How do you hold on to a surface where greasy helical side chains alternate with small polar serines, bordered by proline-containing loops? A binder must cover the hydrocarbon without leaving polar groups stranded, cut off from both water and a hydrogen-bond partner. That is the problem a bacterial DUF1844 domain-containing protein poses for a nanobody. Nothing here was measured: all structures and outcomes are computed predictions.

The target: MFSKAEETASEDKSEDKKASSEDKTKKSDKSRKSEPRLPEINFPTFIFSLHSSVLMQLGLIEDPVSGKNMKNLPAAKQTIDILGMLEEKTRGNLTNEEENMLKNILYDLRIMYVKEKGI

The starting nanobody: EVQLVESGGGLVQPGGSLRLSCAASGFSLRYYPMSWVRQAPGKGLEWIGTIFVVNYLEYNPSLKSLVTISRDNSKNTLYLQMNSLRAEDTATYYCAAFVYFLEDGGLVVKDYWGQGTTVTVSS

The predicted pose of the binder on its target:
């Protein structure tokens, strides 16, 4: 099961969907952003967190804390290598879906890395 | 600025089907796990399912046979197909984007939500 920071009773109405900073709630709208929350941990969630980190390090998505796109290609390569190590170390211990997910993520990130490196 | 807008809600008869859409702007939804969540009147939030990058899908086991999540990256739009609707499926339906990051203190998530679209299943 995928872990999320969702809860059955929480949300907007009692404290406004996000433990967010302001008040009222999903009402003011689109510029409303939630503060980060600690999700439940499982293997897919962990892998997706590394995937997002690589995307930020490649400059493809913004850092949610700073709002800036700051490339760090050496860090992106290191994180991709960590994902590769995880694929090797988990061989034989993943569901088929998890195995395919990790394989496809690595394929896509490696291609994106080459594109951003310019070689 | 990140924005999610749901549409497609409305009144539908029991046994009917409905497709909801969630248009994203300010980001490319193909890079994010995207979820559907609903809230029945007077109840808490219920997670429906999540489509991750590379189209890895997870569903709430109790809803899995009734719903299908998909997306069209070229239209930057997420979809929820619901079939065999029952009165219990009356709810406000939200789409959400979750961005997971590893930070010094561990795994964190930042979430973005739409305003919701209301589905009423009634004879």

Residues are numbered sequentially along each chain, with no antibody numbering scheme. Each mutant is made from the running best, initially this nanobody.

Does the Leu107→Lys + Asp111→Asn mutant show enhanced affinity over the running best? No, predicted affinity is comparable, and neither mutation is kept. In CDR3, Leu107 rests against the target's Pro39, Ile41 and Thr45, whereas lysine only grazes target Leu38. Position 111 loses a faint contact with target Arg37. As the pose shifts, the binder's Phe52 picks up the target's Pro39 and Thr45, which may compensate.

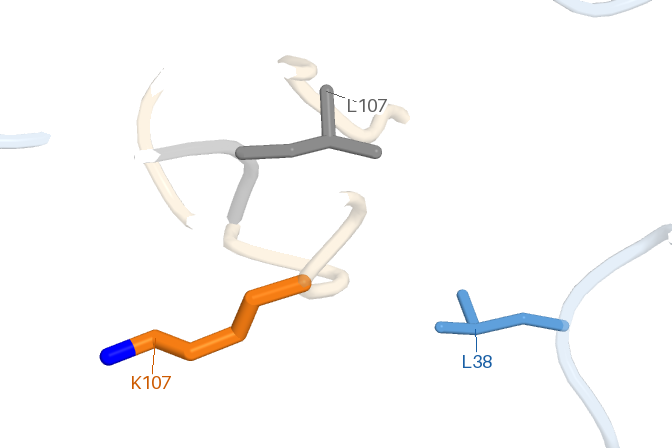
Leu107→Lys near target Leu38, with the old binder laid onto the new pose; the old side chain is gray, the new one orange and target residues blue. Dashes in these pictures mark polar contacts in a single prediction; a bond that most other predictions lack is treated as absent in the text.

Would Ser35→Trp + Glu58→Leu tighten or loosen the grip on the target? Loosen it, by prediction, so both are dropped. Ser35 in CDR1 has no stable target contact, and Glu58 in CDR2 only brushes the target's Met1, Phe2 and Pro44. The mutant cannot be placed reliably, so contacts do not explain the loss.

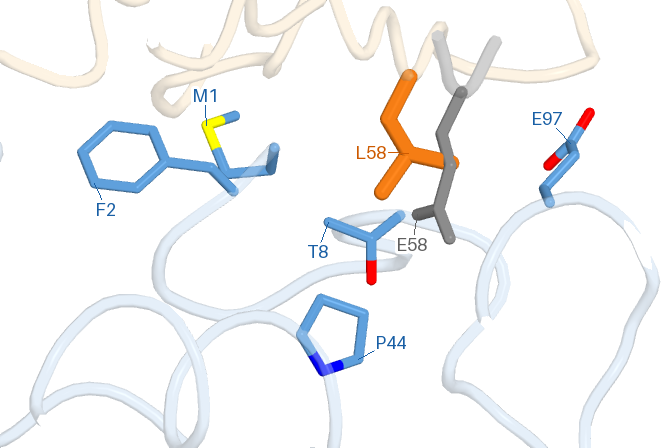
Glu58→Leu with the target's Met1, Phe2 and Pro44.

Would Tyr31→Phe disrupt binding to the target? No, modelled binding looks undisturbed. Either ring at this CDR1 position lies against the target's Leu55 and Ile61, suggesting that these hydrophobic partners have little use for the hydroxyl. Tyrosine stays.

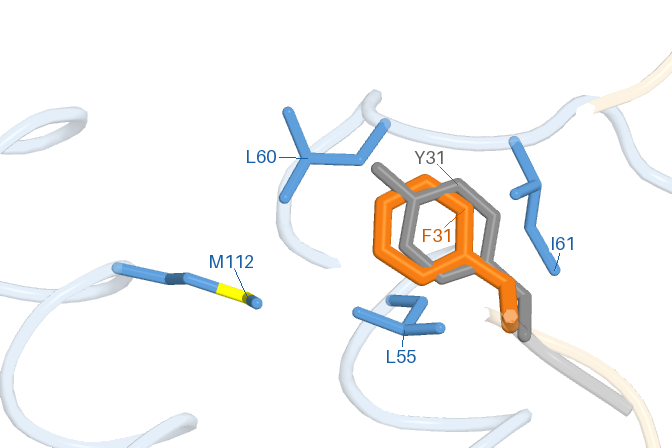
Tyr31→Phe beside the target's Leu55, Leu60 and Ile61.

Does Phe98→Asp + Tyr112→Pro retain, exceed or fall short of the binding of the running best? It is predicted to fall short and is set aside. Phe98 only skims target Glu6, Tyr112 has no lasting target partner, and the mutant's pose is uncertain. Replacing two aromatics with a charge and a proline might unsettle the base of CDR3, but the contacts cannot tell us.

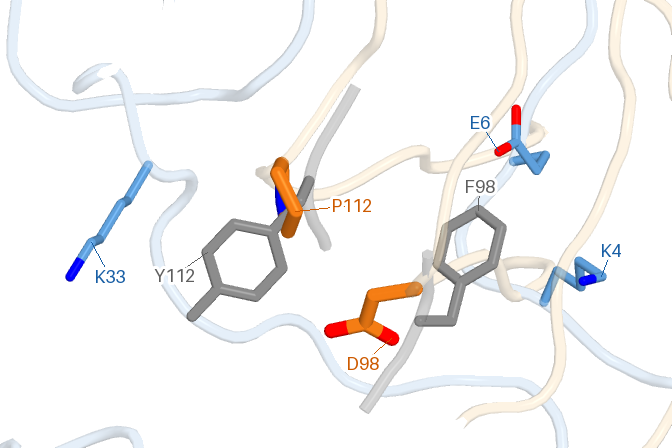
Phe98→Asp + Tyr112→Pro laid onto the earlier pose, with the target's Lys4, Glu6 and Lys33.

How does binding shift, if at all, with Phe52→Val + Val109→Trp? Its predicted strength hardly moves, and the running best stands. In CDR2, Phe52 touches the target's Phe2 and Phe48, while valine touches its Thr45 and Phe48. In CDR3, tryptophan gives up Val109's backbone hydrogen bond to target Arg37 and its packing there and on target Pro39. The mutant docks differently, so the tie need not mean those contacts are dispensable in the original pose.

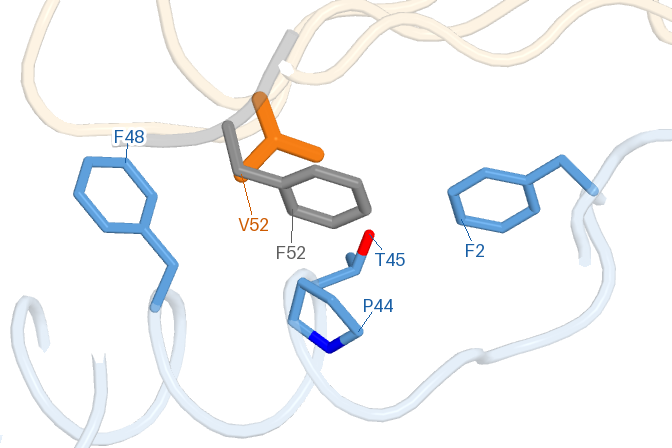
Phe52→Val among the target's Phe2, Pro44, Thr45 and Phe48.

Does Glu103→Asp + Val108→Ile enhance affinity over the running best? No, computed affinity is comparable, and neither CDR3 mutation is kept. The shorter acid loses a glancing contact with target Val65. Val108 leans on target Pro36, whereas isoleucine, in a shifted pose, just reaches target Val65. Both swaps preserve chemical character, which may be why they are tolerated.

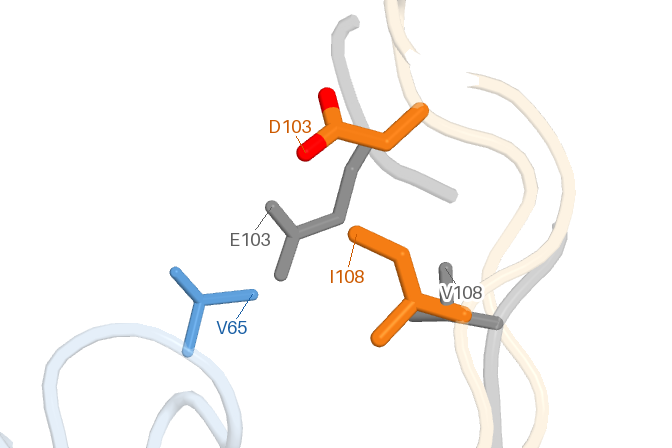
Glu103→Asp + Val108→Ile near target Val65, with the old binder laid onto the new pose.

Would Val53→Pro tighten or loosen the grip? Tighten it, by a large predicted margin, making this the running best. Both residues sit against the target's Phe48 and His51, but the pose adjusts: binder Phe101 gains target Pro36, and binder Val108 gains target Arg37. Proline restricts the backbone, so it plausibly holds CDR2 in a favorable shape while still offering hydrocarbon to the two target rings.

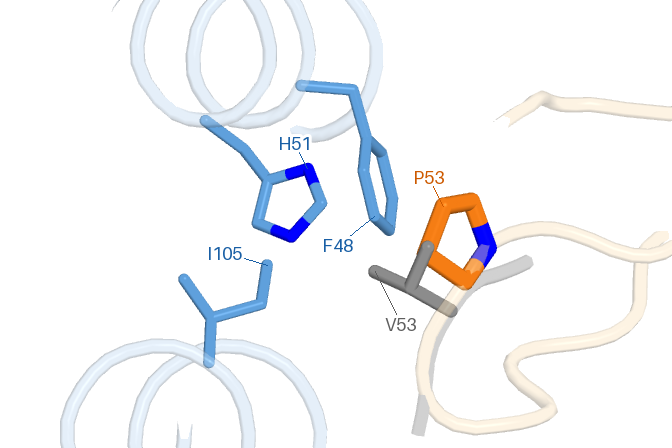
Val53→Pro with the target's Phe48, His51 and Ile105.

Would Val99→Ile disrupt binding? No, it enhances predicted binding and is carried forward. Valine at this CDR3 position meets target Pro64; isoleucine keeps that contact and also reaches the target's Ser52 and Met56. The extra carbon seems to fill space between the target's helix and loop.

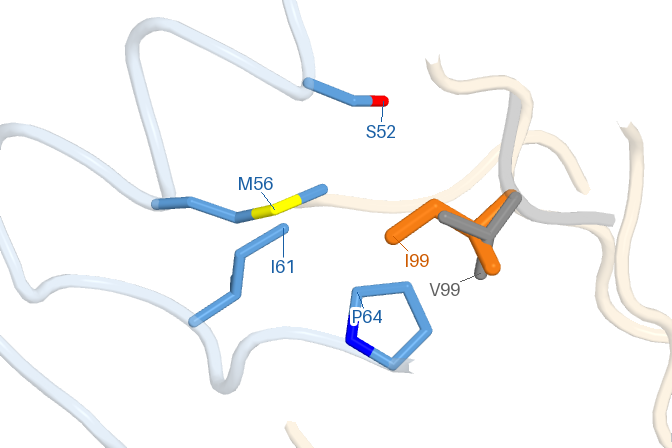
Val99→Ile with the target's Ser52, Met56, Ile61 and Pro64.

Does Leu107→Ala retain, exceed or fall short of the running best's binding? It falls short in the prediction, so leucine stays. Leu107 now covers the target's Pro39, Ile41, Phe46 and Ser49, while alanine merely brushes target Leu38, and binder Ile99 loses target Ser52. Uncovering this largely hydrophobic patch probably costs something unless other contacts compensate, as they may have in the earlier lysine mutant.

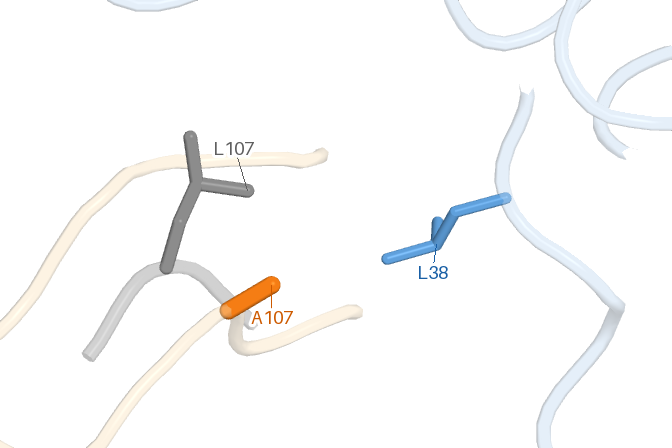
Leu107→Ala near target Leu38, with the old binder laid onto the new pose.

Which way, if any, does binding shift with Leu107→Val + Val108→Leu? It is predicted to shift upward, and both mutations join the running best. Val107 lets go of target Phe46 but, unlike alanine, holds the target's Pro39, Ile41 and Ser49. Leu108 keeps the target's Pro36 and Arg37 and adds its Leu38. Redistributing bulk may fit CDR3 more closely along this loop, though neither mutation can be credited alone.

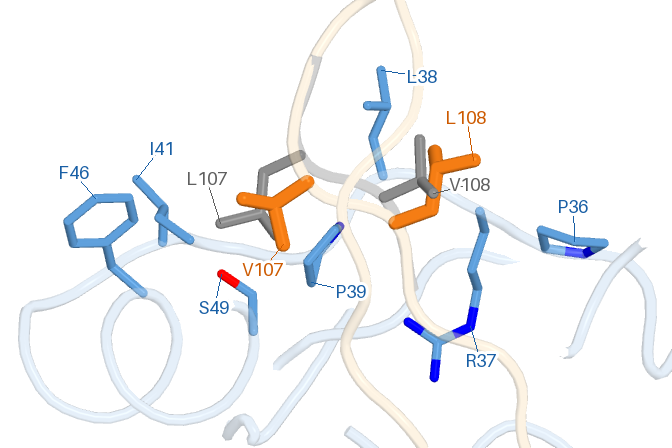
Leu107→Val + Val108→Leu along target residues Pro36 to Pro39, Ile41, Phe46 and Ser49.

Does the Pro33→Gly + Gly106→Val mutant show enhanced affinity? Yes, modelled affinity is enhanced, and both are kept. Position 33 in CDR1 has no steady target partner either way, and Val106 in CDR3 adds just a light touch on target Leu38. Elsewhere, the binder's framework Trp47 gains the target's Ser3 and Glu7, and binder Tyr100 gains target Phe48, while the binder's Tyr32 and Leu102 lose some packing. The benefit looks indirect, perhaps arising from altered loop shapes.

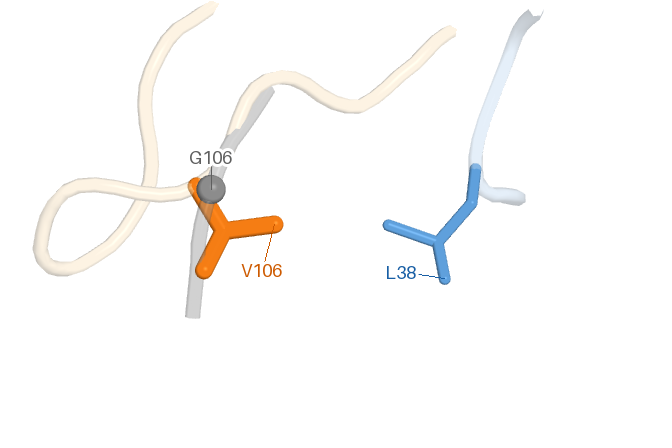
Gly106→Val beside target Leu38.

Would Tyr100→Val + Phe101→Leu tighten or loosen the hold on the target? Loosen it, as computed, so both CDR3 rings stay. Val100 preserves the backbone hydrogen bond to target Ser52 and packing with the target's Phe48 and Ser49, but loses its Pro39 and Thr45. Phe101 spans the target's Pro36, Met56, Pro64 and Val65; of these, leucine retains only Pro64. The smaller side chains apparently lack the reach, although this pair cannot apportion the loss.

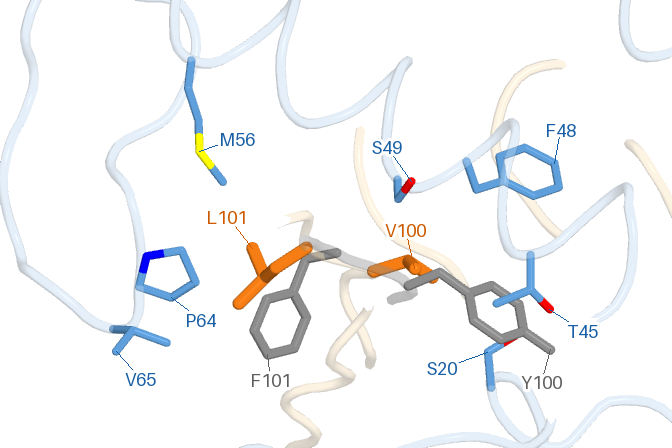
Tyr100→Val + Phe101→Leu with the target's Thr45, Phe48, Ser49, Met56, Pro64 and Val65.

Would Tyr56→Val + Val107→Tyr disrupt binding? Yes, predicted binding is severely disrupted, and the pair is discarded. Tyr56 in CDR2 lies across the target's Pro44, Phe48, Glu97 and Met101, whereas valine scarcely reaches its Phe2 and Met101. Tyr107 keeps valine's partners and adds packing and hydrogen bonds with the target's Thr45 and Phe46, yet binder Trp47 loses the target's Phe2, Lys4 and Glu7. Local gains can accompany losses elsewhere, and either mutation, or both, could be responsible.

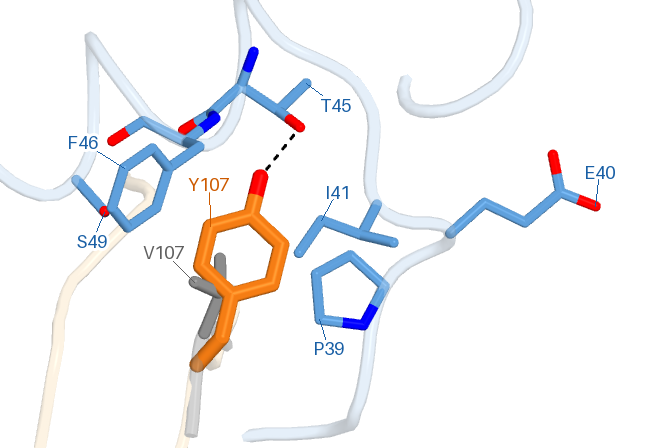
Val107→Tyr among the target's Pro39, Ile41, Thr45, Phe46 and Ser49.

Does Phe101→Leu alone retain, exceed or fall short of the running best's binding? It is expected to fall short, so phenylalanine remains. Leucine again keeps target Pro64 while releasing the target's Pro36, Met56 and Val65. Binder Lys110 also moves its hydrogen bond from the backbone of target Pro64 to that of target Ser34. With the mutation isolated, we can infer that hydrophobicity alone is insufficient: the broad ring seems to bridge separate stretches of the target.

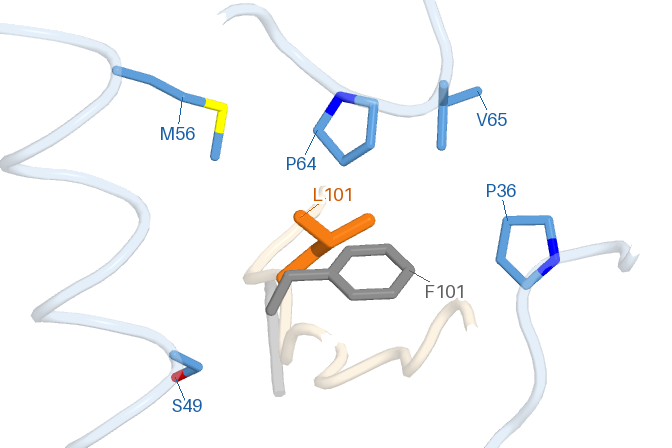
Phe101→Leu with the target's Pro36, Met56, Pro64 and Val65.

Can you tell how binding shifts, if at all, with Pro53→His + Leu102→Gln? It shifts downward in the model, and neither is adopted. His53 keeps target His51 but loses target Phe48, along with proline's backbone restraint. In CDR3, Leu102 skims the target's Ser49, Leu50 and Ser53, while glutamine packs against and hydrogen-bonds to that Ser49. The new bond may not repay the cost of shedding water or the changes in CDR2; the pair leaves this unresolved.

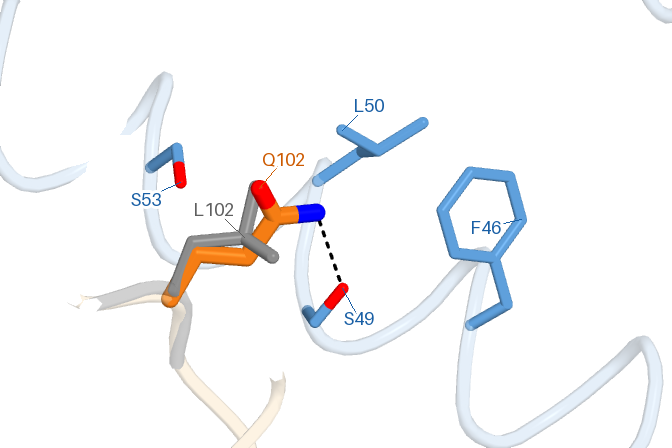
Leu102→Gln near the target's Phe46, Ser49, Leu50 and Ser53.

Does Tyr56→Leu show enhanced affinity over the running best? No, the prediction is comparable, and tyrosine stays. Leucine trades packing on the target's Pro44, Phe48, Glu97 and Met101 for a slight touch on that Phe48, so the contacts do not explain the tie. This cautions us against blaming the earlier Tyr56→Val + Val107→Tyr result simply on a missing ring.

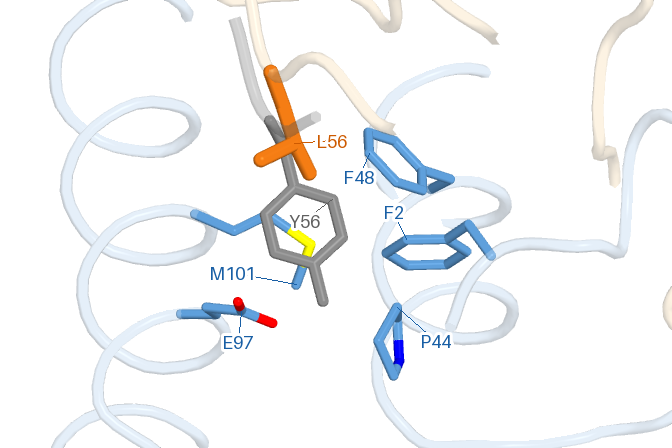
Tyr56→Leu with the target's Pro44, Phe48, Glu97 and Met101.

Would Val107→Leu + Asp111→Ala tighten or loosen the grip? Loosen it, by prediction, so neither is kept. Leu107 holds the target's Pro39 and Ile41 but not its Ser49. Asp111 by now makes backbone and side-chain hydrogen bonds to target Ser34, and alanine makes neither. Binder Phe101 also slips off the target's Pro36 and Met56. Losing a polar anchor is a plausible cause, but the leucine may contribute.

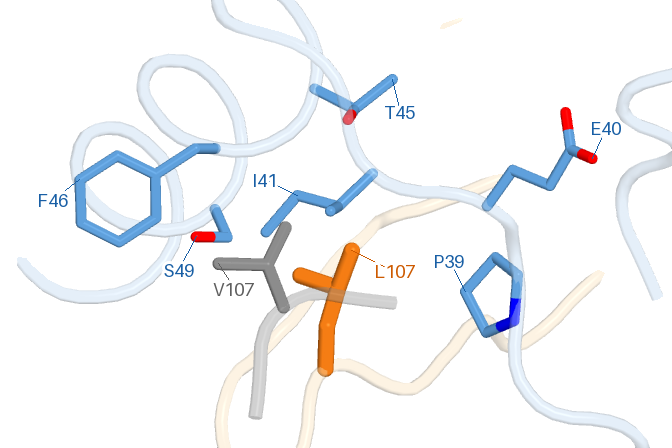
Val107→Leu among the target's Pro39, Ile41, Thr45, Phe46 and Ser49.

The best design overall carries Pro33→Gly + Val53→Pro + Val99→Ile + Gly106→Val + Leu107→Val + Val108→Leu. It is predicted to bind far better than the start, with a confidently modelled interface.

Its sequence: EVQLVESGGGLVQPGGSLRLSCAASGFSLRYYGMSWVRQAPGKGLEWIGTIFPVNYLEYNPSLKSLVTISRDNSKNTLYLQMNSLRAEDTATYYCAAFIYFLEDGVVLVKDYWGQGTTVTVSS

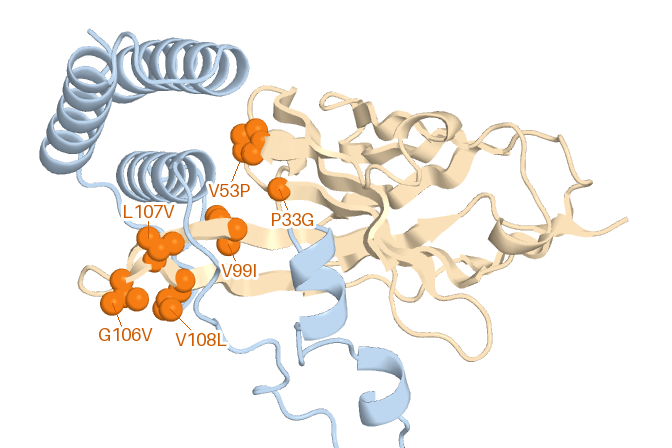
The whole final complex, with the target pale blue, the binder pale orange and side chains that differ from the start as orange spheres.

What, then, does this target want? The predictions favor closely fitted hydrophobic side chains on the binder's CDR2 and CDR3. Single mutations support proline at 53 against the target's Phe48 and His51, isoleucine at 99 near the target's Ser52 and Pro64, and phenylalanine at 101 between the target's Pro36, Met56 and Pro64. Valine at 107 with leucine at 108 is favored along the target's loop, though only as a pair, as is glycine at 33 with valine at 106.

Around these, the modelled interface uses binder rings at 31, 47 and 100, and hydrogen bonds from the binder's Tyr100, Val109 and Asp111 to the target's Ser52, Arg37 and Ser34, respectively. Binder position 31 tolerates phenylalanine, and 56 tolerates leucine. The predictions argue against shrinking 101 to leucine or 107 to alanine, and for caution with drastic swaps even where the binder hardly meets the target. Nor do they reliably reward an added hydrogen bond when packing is lost elsewhere.